Reading the interface of a minibinder against a DUF559 protein

The starting design is a 78-residue helical minibinder, modelled against a DUF559 domain-containing protein from the Bacteroidota/Chlorobiota group.

Target: MVYKSRSTDDNLHLGANGKRFSDAKFMRKNPTETEKILWQALRNRQLKGYKFRRQHPLFHFIADFYCHEVKLVVEIDGDYHQDITQKEKDEGRTYELTKYDIKVIRFKNEEVLNNLNDVLTQITKFIKSIET

Starting design: GDEEEEDLLEAIEDVESLIRREMRKSGKRVSARLWRRFYRLYRRYRRAIESGASRRRKARAFIRAYYALMRVLDALRQ

Here is the predicted structure of the unmutated complex.
């Protein structure tokens, strides 16, 4: 809890293998620099008119970016999260999302930082492949 | 901010629609009691937004509504 409500804290177990809800996380209080960069390009329907939302709760986890119109999750994978625990979380999330016809595209931090236009082009191409 | 509140309300609605689509595709049902609890808490969250309740009260109302929606999901997956 961002606030000191004990009963609210006791009832907040929403996560499984991934990002858990907390007052700070669902309030989107601390995005990474890479997340800020991608968000500035996605917000306000800037990418071909599609509505993206950031830090979007999906089932028992939180997606970095989500576009409901095409059921697309965009994730930024940090290189520092290549351990076995992160791989297991990614696989469980992918299984859940696939069950609901949600597609996931993933980028490394350096791709967003160094090749943002290529990232946006890949997202656009992926969306078109979903709609075709 | 107010953008964040609109995003969270839309997020609940998006997740609800995904769950309902899965129910239709699978033919599975979830008890009316679980759905009624979700809608009651969802309406309380909406009223908290509309009345300009404190950020803490709105956050609490959101969490309760979303948790109720996850109970519907968990029941569907059984």
């Amino acid at each position: 809890m961002v606030y000191k409500s004990r009963s609210t804290d006791d009832n907040l177990h929403l996560g499984a293998n991934g990002k858990r809800f907390s007052d700070a996380k669902f309030m989107r209080k601390n995005p990474t620099e890479t997340e800020k960069i991608l968000w500035q390009a996605l917000r306000n329907r800037q990418l071909k008119g599609y509505k993206f939302r950031r830090q979007h709760p999906l089932f028992h986890f939180i997606a970095d970016f989500y576009c409901h119109e095409v059921k697309l999750v965009v994730e930024i994978d940090g290189d520092y999260h290549q351990d076995i625990t992160q791989k297991e979380k990614d696989e469980g999330r992918t299984y859940e999302l696939t069950k609901y016809d949600i597609k996931v595209i993933r980028f490394k931090n350096e791709e967003v930082l160094n090749n943002l236009n290529d990232v946006l082009t890949q997202i656009t191409k992926f969306i078109k492949s979903i709609e075709t | 901010g107010d953008e964040e509140e609109e995003d969270l309300l839309e997020a609940i609605e998006d997740v609800e629609s995904l769950i309902r689509r899965e129910m239709r595709k699978s033919g599975k049902r979830v008890s009316a009691r679980l759905w009624r609890r979700f809608y009651r808490l969802y309406r309380r969250y909406r009223r908290a937004i509309e009345s300009g309740a404190s950020r803490r009260r709105k956050a609490r109302a959101f969490i309760r509504a979303y948790y109720a929606l996850m109970r519907v999901l968990d029941a569907l997956r059984q």

Helices 1 and 3 face the target. From helix 1, binder L8, A11, V15 and L18 cover a surface that includes target F26, H56 through F59, and H68, while binder E10 and D14 form salt bridges with target R53. From helix 3, binder Y66, M70 and L73 gather around target F59.

Every structure and outcome here comes from computation, and none has been measured. Each candidate is made from the best design so far, called the incumbent, and compared with it.

1. Problem: Are E4I and R21Y together a good or bad idea for binding? Solution: Neither, really; predicted binding holds steady. In helix 1, binder position 4 gives up target R28 and only grazes target R54. Binder Y21 removes a positive charge near target K71 and hydrogen-bonds to target D101. Gains and losses may cancel, and neither edit is kept.

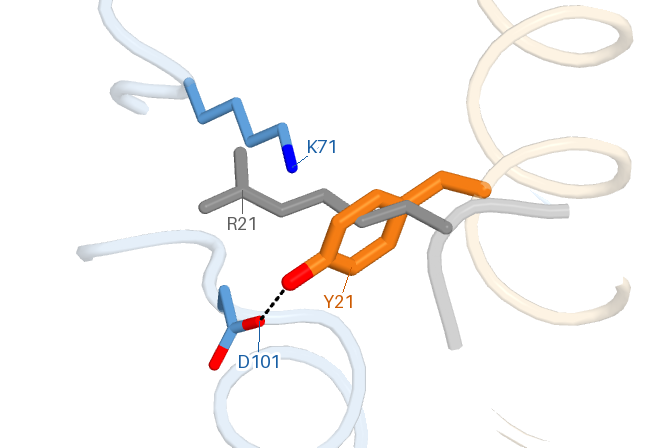
R21Y is shown with target K71 and D101, with the old side chain gray, the new one orange and target residues blue. Each close-up shows one of several predicted models, with close polar atoms joined by dashes; the text goes by what most predictions agree on, which may be fewer bonds.

2. Problem: Is binding gained or reduced with E3W and R64T? Solution: Neither; it is predicted to stay about the same. Early in helix 1, binder position 3 trades a salt bridge with target R43 for packing against target F26, K29, R54 and Q55, and the pose shifts. Binder position 64, in helix 3, has no lasting contact either way. The added aromatic surface brings no net benefit in this pair, so the incumbent stays.

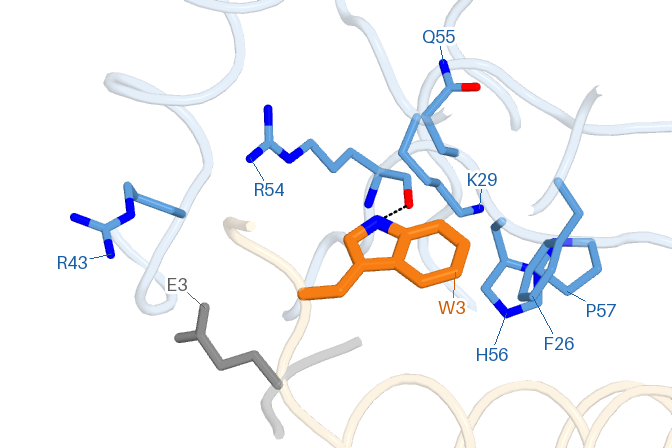
E3W is shown with target F26, K29, R43, R54 and Q55.

3. Problem: With A11Q and D74A, is binding stronger or weaker? Solution: Far weaker, by prediction. Binder A11 sits against target H56 and P57, whereas binder D74, in helix 3, only brushes target H60. The candidate cannot be placed reliably, but glutamine plausibly needs more room than the alanine site offers. Both edits are dropped.

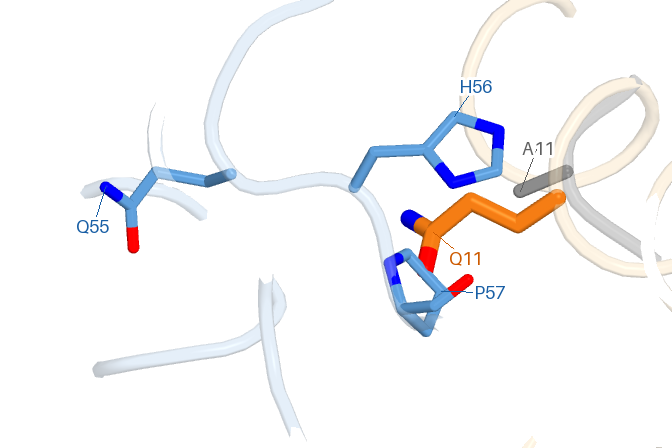
A11Q is laid onto the incumbent's pose beside target Q55, H56 and P57.

4. Problem: Does Y66V leave binding unchanged? Solution: No, predicted binding goes down. Binder Y66 rests on target F21, P57 and F59 and hydrogen-bonds to the backbone of that F59. Valine is shorter and has no hydroxyl, so it probably cannot fill either role, though its pose is uncertain. Tyrosine stays.

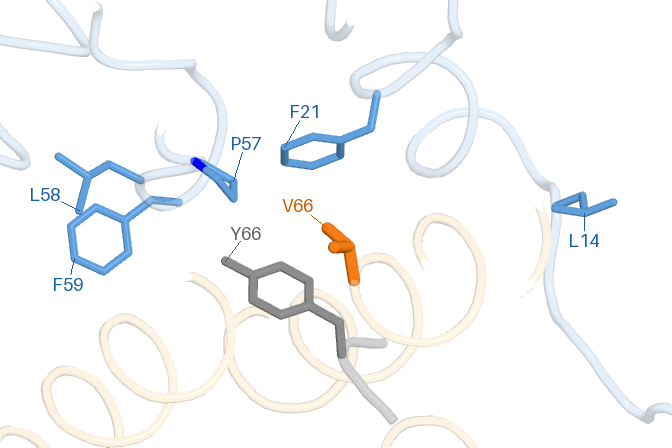
Y66V is shown with target L14, F21, P57, L58 and F59.

5. Problem: Is Y66I a good or bad idea for binding? Solution: A bad idea; computed binding drops sharply. No dependable pose emerges, but this second aliphatic replacement suggests that hydrophobicity alone cannot replace tyrosine's reach toward target F21 and P57 or its bond to the target backbone. The incumbent stands.

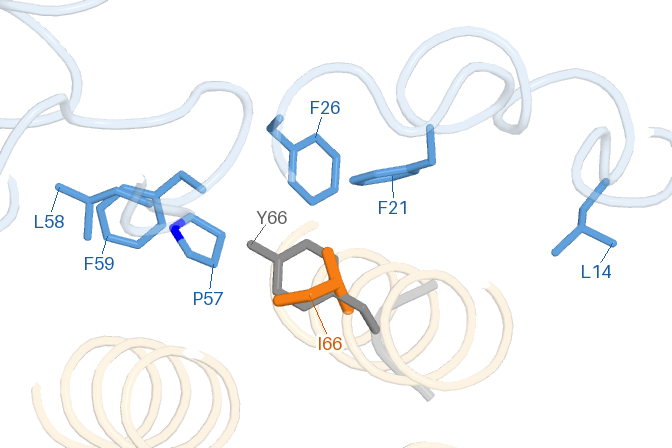
Y66I is shown with target F21, F26, P57 and F59.

6. Problem: Is binding gained or reduced with D7A and E22K? Solution: Greatly reduced, in the prediction. In helix 1, binder D7 lightly touches target R28 and R53, and binder E22 lies against target Y100. Both edits make the binder more positive, which may suit nearby target arginines and lysines poorly. Without a trustworthy pose or separate tests, the cause stays open. Neither is kept.

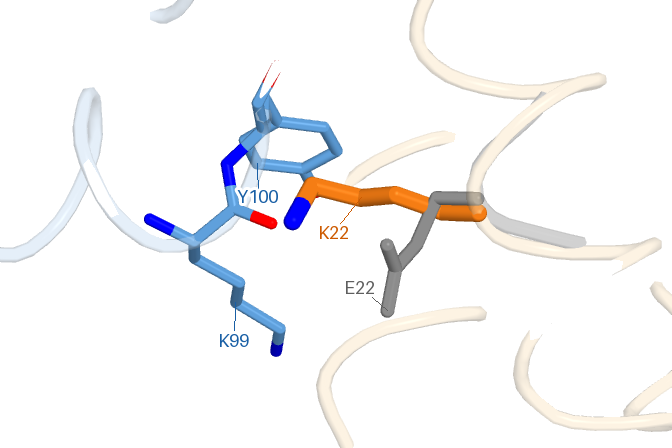
E22K is laid onto the incumbent's pose beside target K99 and Y100.

7. Problem: Do E3N and R56K make binding stronger or weaker? Solution: Neither; it is modelled as about equal. Binder position 3 loses its salt bridge with target R43, and binder position 56 has no persistent contact before or after. That bridge appears dispensable, although a new hydrogen bond from binder R77 to target Y100 may compensate. The incumbent remains.

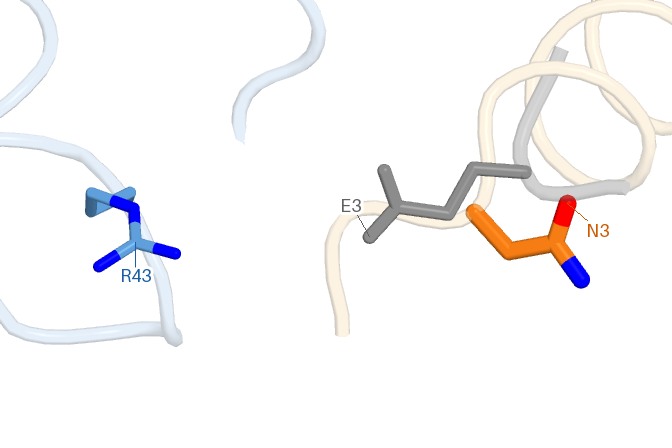
E3N is shown with target R43.

8. Problem: Do L8Q and A11V leave binding unchanged? Solution: No, expected binding falls steeply. Binder L8 lies on target F26 and P57, a nonpolar patch unlikely to welcome glutamine. Valine at binder position 11 may crowd target H56 and P57. Either could be responsible, since the candidate's placement is unresolved. Both are discarded.

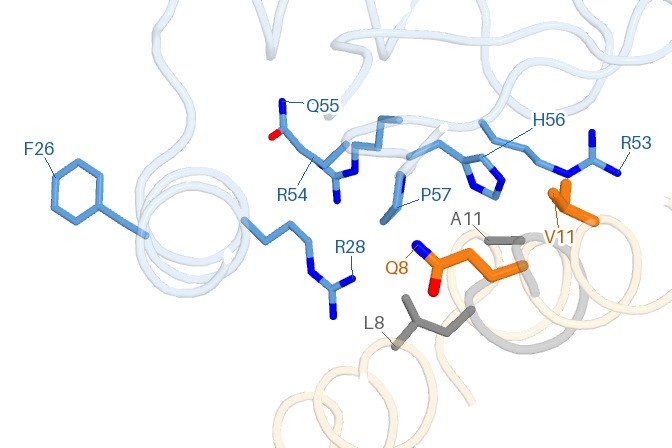
A11V and L8Q are shown with target F26, R28 and R53 through P57.

9. Problem: Is E10A a good or bad idea for binding? Solution: A good idea; predicted affinity rises. Binder position 10, in helix 1, loses its salt bridge with target R53 but still lies against it. As the pose shifts, binder D7 pairs with that arginine, while binder D14 releases it and meets target Y66. Removing one of three neighbouring acids may let the helix settle better. E10A joins the incumbent.

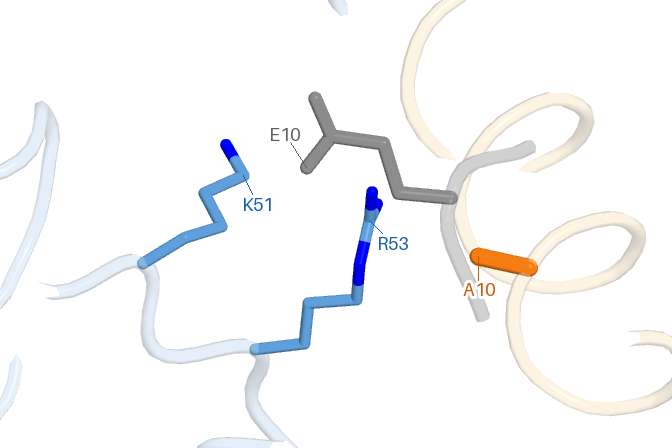
E10A is shown with target K51 and R53.

10. Problem: Is binding gained or reduced with A11Y? Solution: Much reduced, as computed. The tyrosine retains target H56 and P57, adds target Y66 and H68, and hydrogen-bonds to the target P57 backbone. However, the pose moves: binder D14 loses its bond to target H56 and its contact with target Y66, and binder V15 leaves target L58. The ring seems to gain contacts at its neighbours' expense. Alanine stays.

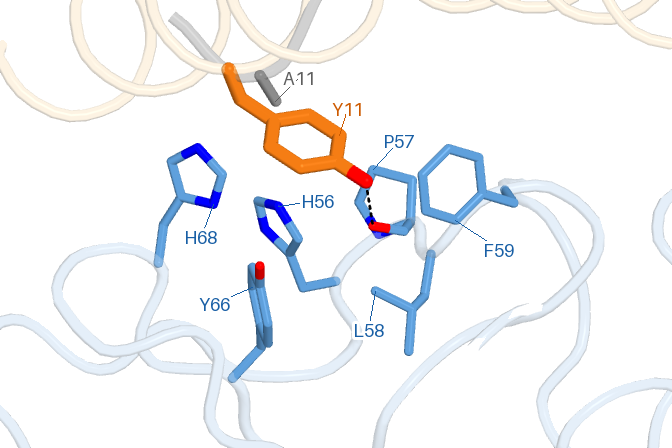
A11Y is shown with target H56 through F59, Y66 and H68, with the old binder laid onto the new pose.

11. Problem: With E3F and Y66F, is binding stronger or weaker? Solution: Much weaker, by prediction. Binder position 3, unengaged in this incumbent, now meets target W39 and R54 in a shifted pose. Binder F66 retains target F21 and P57 but lacks the hydroxyl that bonded to the target F59 backbone. Earlier tolerance at position 3 points toward that lost bond, though the pair does not isolate it. Neither edit is kept.

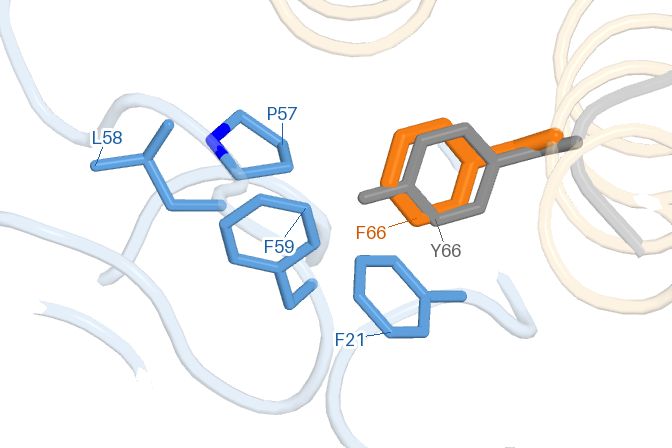
Y66F is shown with target F21, P57, L58 and F59.

12. Problem: Do D2Q and Y67I leave binding unchanged? Solution: Yes, modelled binding is essentially unchanged. Binder position 2, in a loop, stays unengaged. In helix 3, binder position 67 exchanges packing against target F21 for glancing contact with target D10, L14 and F21 as the pose shifts. This tyrosine seems less important than its neighbour. The incumbent holds.

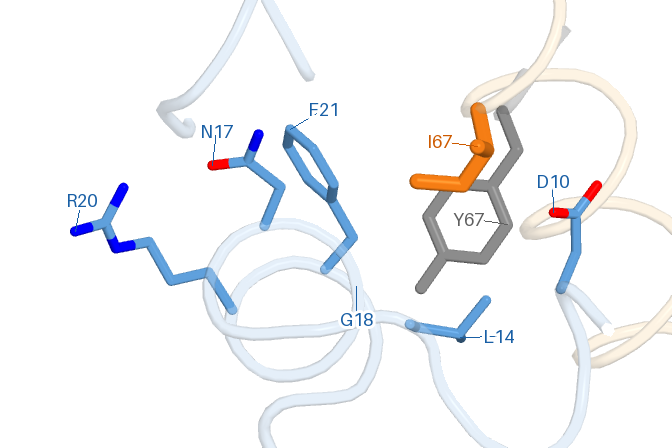
Y67I is shown with target D10, L14 and F21.

13. Problem: Are Y67R and R77N a good or bad idea for binding? Solution: A good idea; computed affinity rises. Binder position 67 lets go of target F21. Near the end of helix 3, binder R77 pairs with target E96 but lies close to the positive target K99; asparagine instead hydrogen-bonds to target K99 and Y100. In the shifted pose, binder L8 meets target F26 and binder D74 bonds to target H60. Relief of charge repulsion may contribute, but credit cannot be divided. Both edits carry forward.

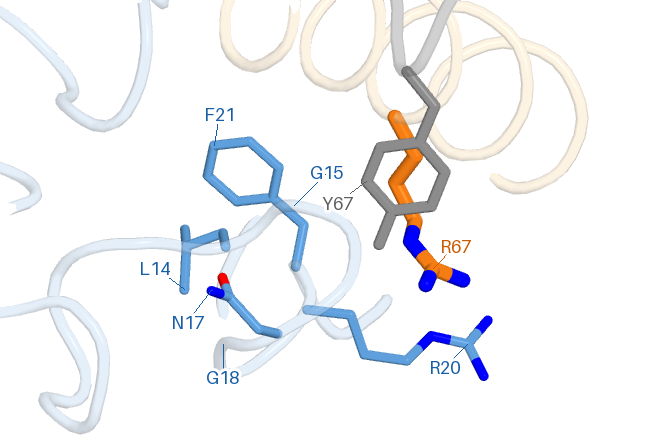
Y67R is shown with target L14, N17, R20 and F21.

14. Problem: Is binding gained or reduced with D14L? Solution: Reduced, in the prediction. Binder D14, midway along helix 1, hydrogen-bonds to target H56 and touches target Y66 and H68. Leucine keeps only the last contact, and other helix 1 contacts lapse, including the salt bridge from binder K25 to target D101. The site appears to prefer a small hydrogen-bonding group. Aspartate stays.

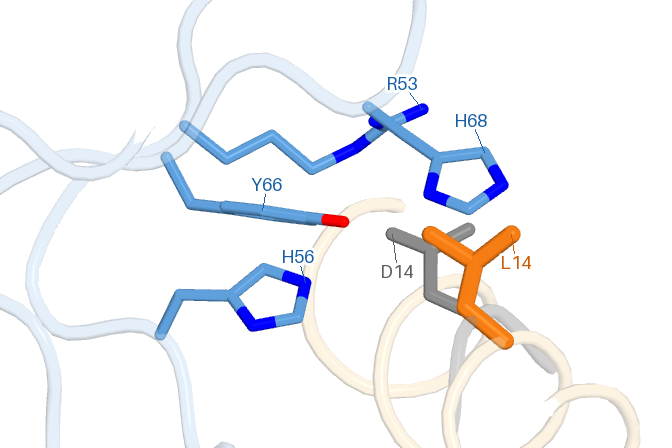
D14L is shown with target R53, H56, Y66 and H68.

15. Problem: Do E5F and L73V make binding stronger or weaker? Solution: Stronger, as modelled. Binder position 5, in helix 1, has no stable target contact either way. In helix 3, binder V73 keeps target F59 but loses target Y100, and binder Y66 loses a hydrogen bond to the target L58 backbone. These contacts do not explain the gain. Both edits enter the incumbent.

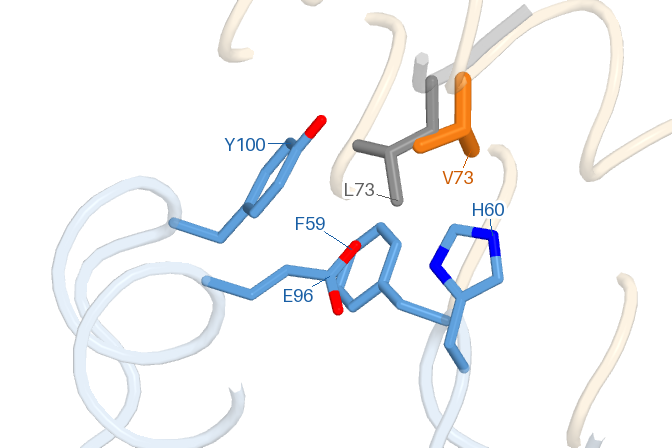
L73V is shown with target F59, H60, E96 and Y100.

16. Problem: Do E4Y and F62H leave binding unchanged? Solution: No, predicted binding goes far down. Binder position 4 goes from resting on target R28 to skimming target F21, K25 and R28. In helix 3, binder F62 lightly touches target F26 and P57, whereas histidine only grazes target F21, and the pose shifts. Since an earlier pair tolerates losing binder E4, the more polar ring at 62 is a suspect, but tyrosine's bulk could also matter. Neither is kept.

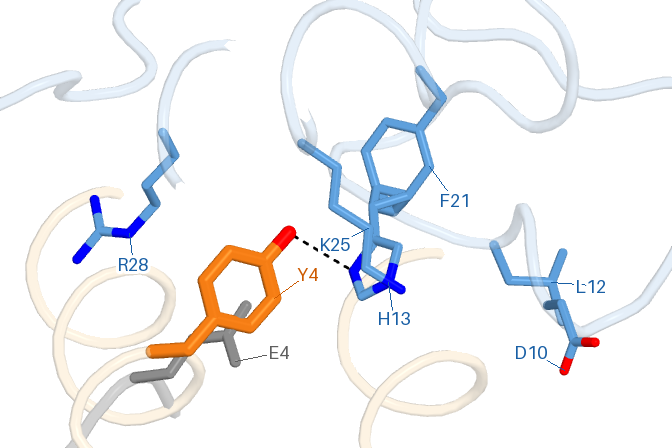
E4Y is shown with target F21, K25 and R28.

The best design overall is candidate 15, which carries E5F, E10A, Y67R, L73V and R77N. It is predicted to bind far better than the starting design, with a confidently modelled interface.

Final design: GDEEFEDLLAAIEDVESLIRREMRKSGKRVSARLWRRFYRLYRRYRRAIESGASRRRKARAFIRAYRALMRVVDALNQ

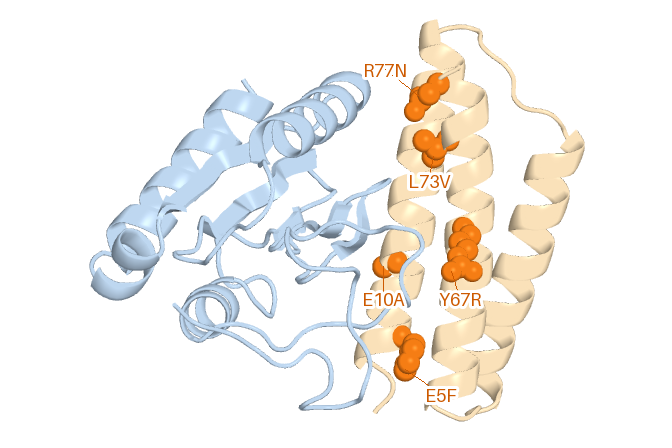
The final complex shows the target in pale blue and the binder in pale orange, with side chains that differ from the start as orange spheres.

The predictions favor a nonpolar core around target P57, L58 and F59, supplied by binder L8, A11, V15, L18, Y66, M70 and V73, although positions 15, 18 and 70 go untested. Binder position 66 does best as tyrosine, with a ring for packing and a hydroxyl for the target backbone. Position 11 does best as a small alanine, and position 14 as an aspartate that bonds to target H56.

Around that core, they favor alanine at binder position 10, with binder D7 facing target R53. A neutral hydrogen-bonding residue at binder position 77 and valine at 73 also fit, though each is supported only as half of a pair. Binder positions 3 and 67 appear more permissive. The predictions argue against bulk at 11, leucine at 14 and replacing tyrosine at 66. Less certainly, they also disfavor polar residues at 8 or 62 and removing the acids at 7 and 22 together.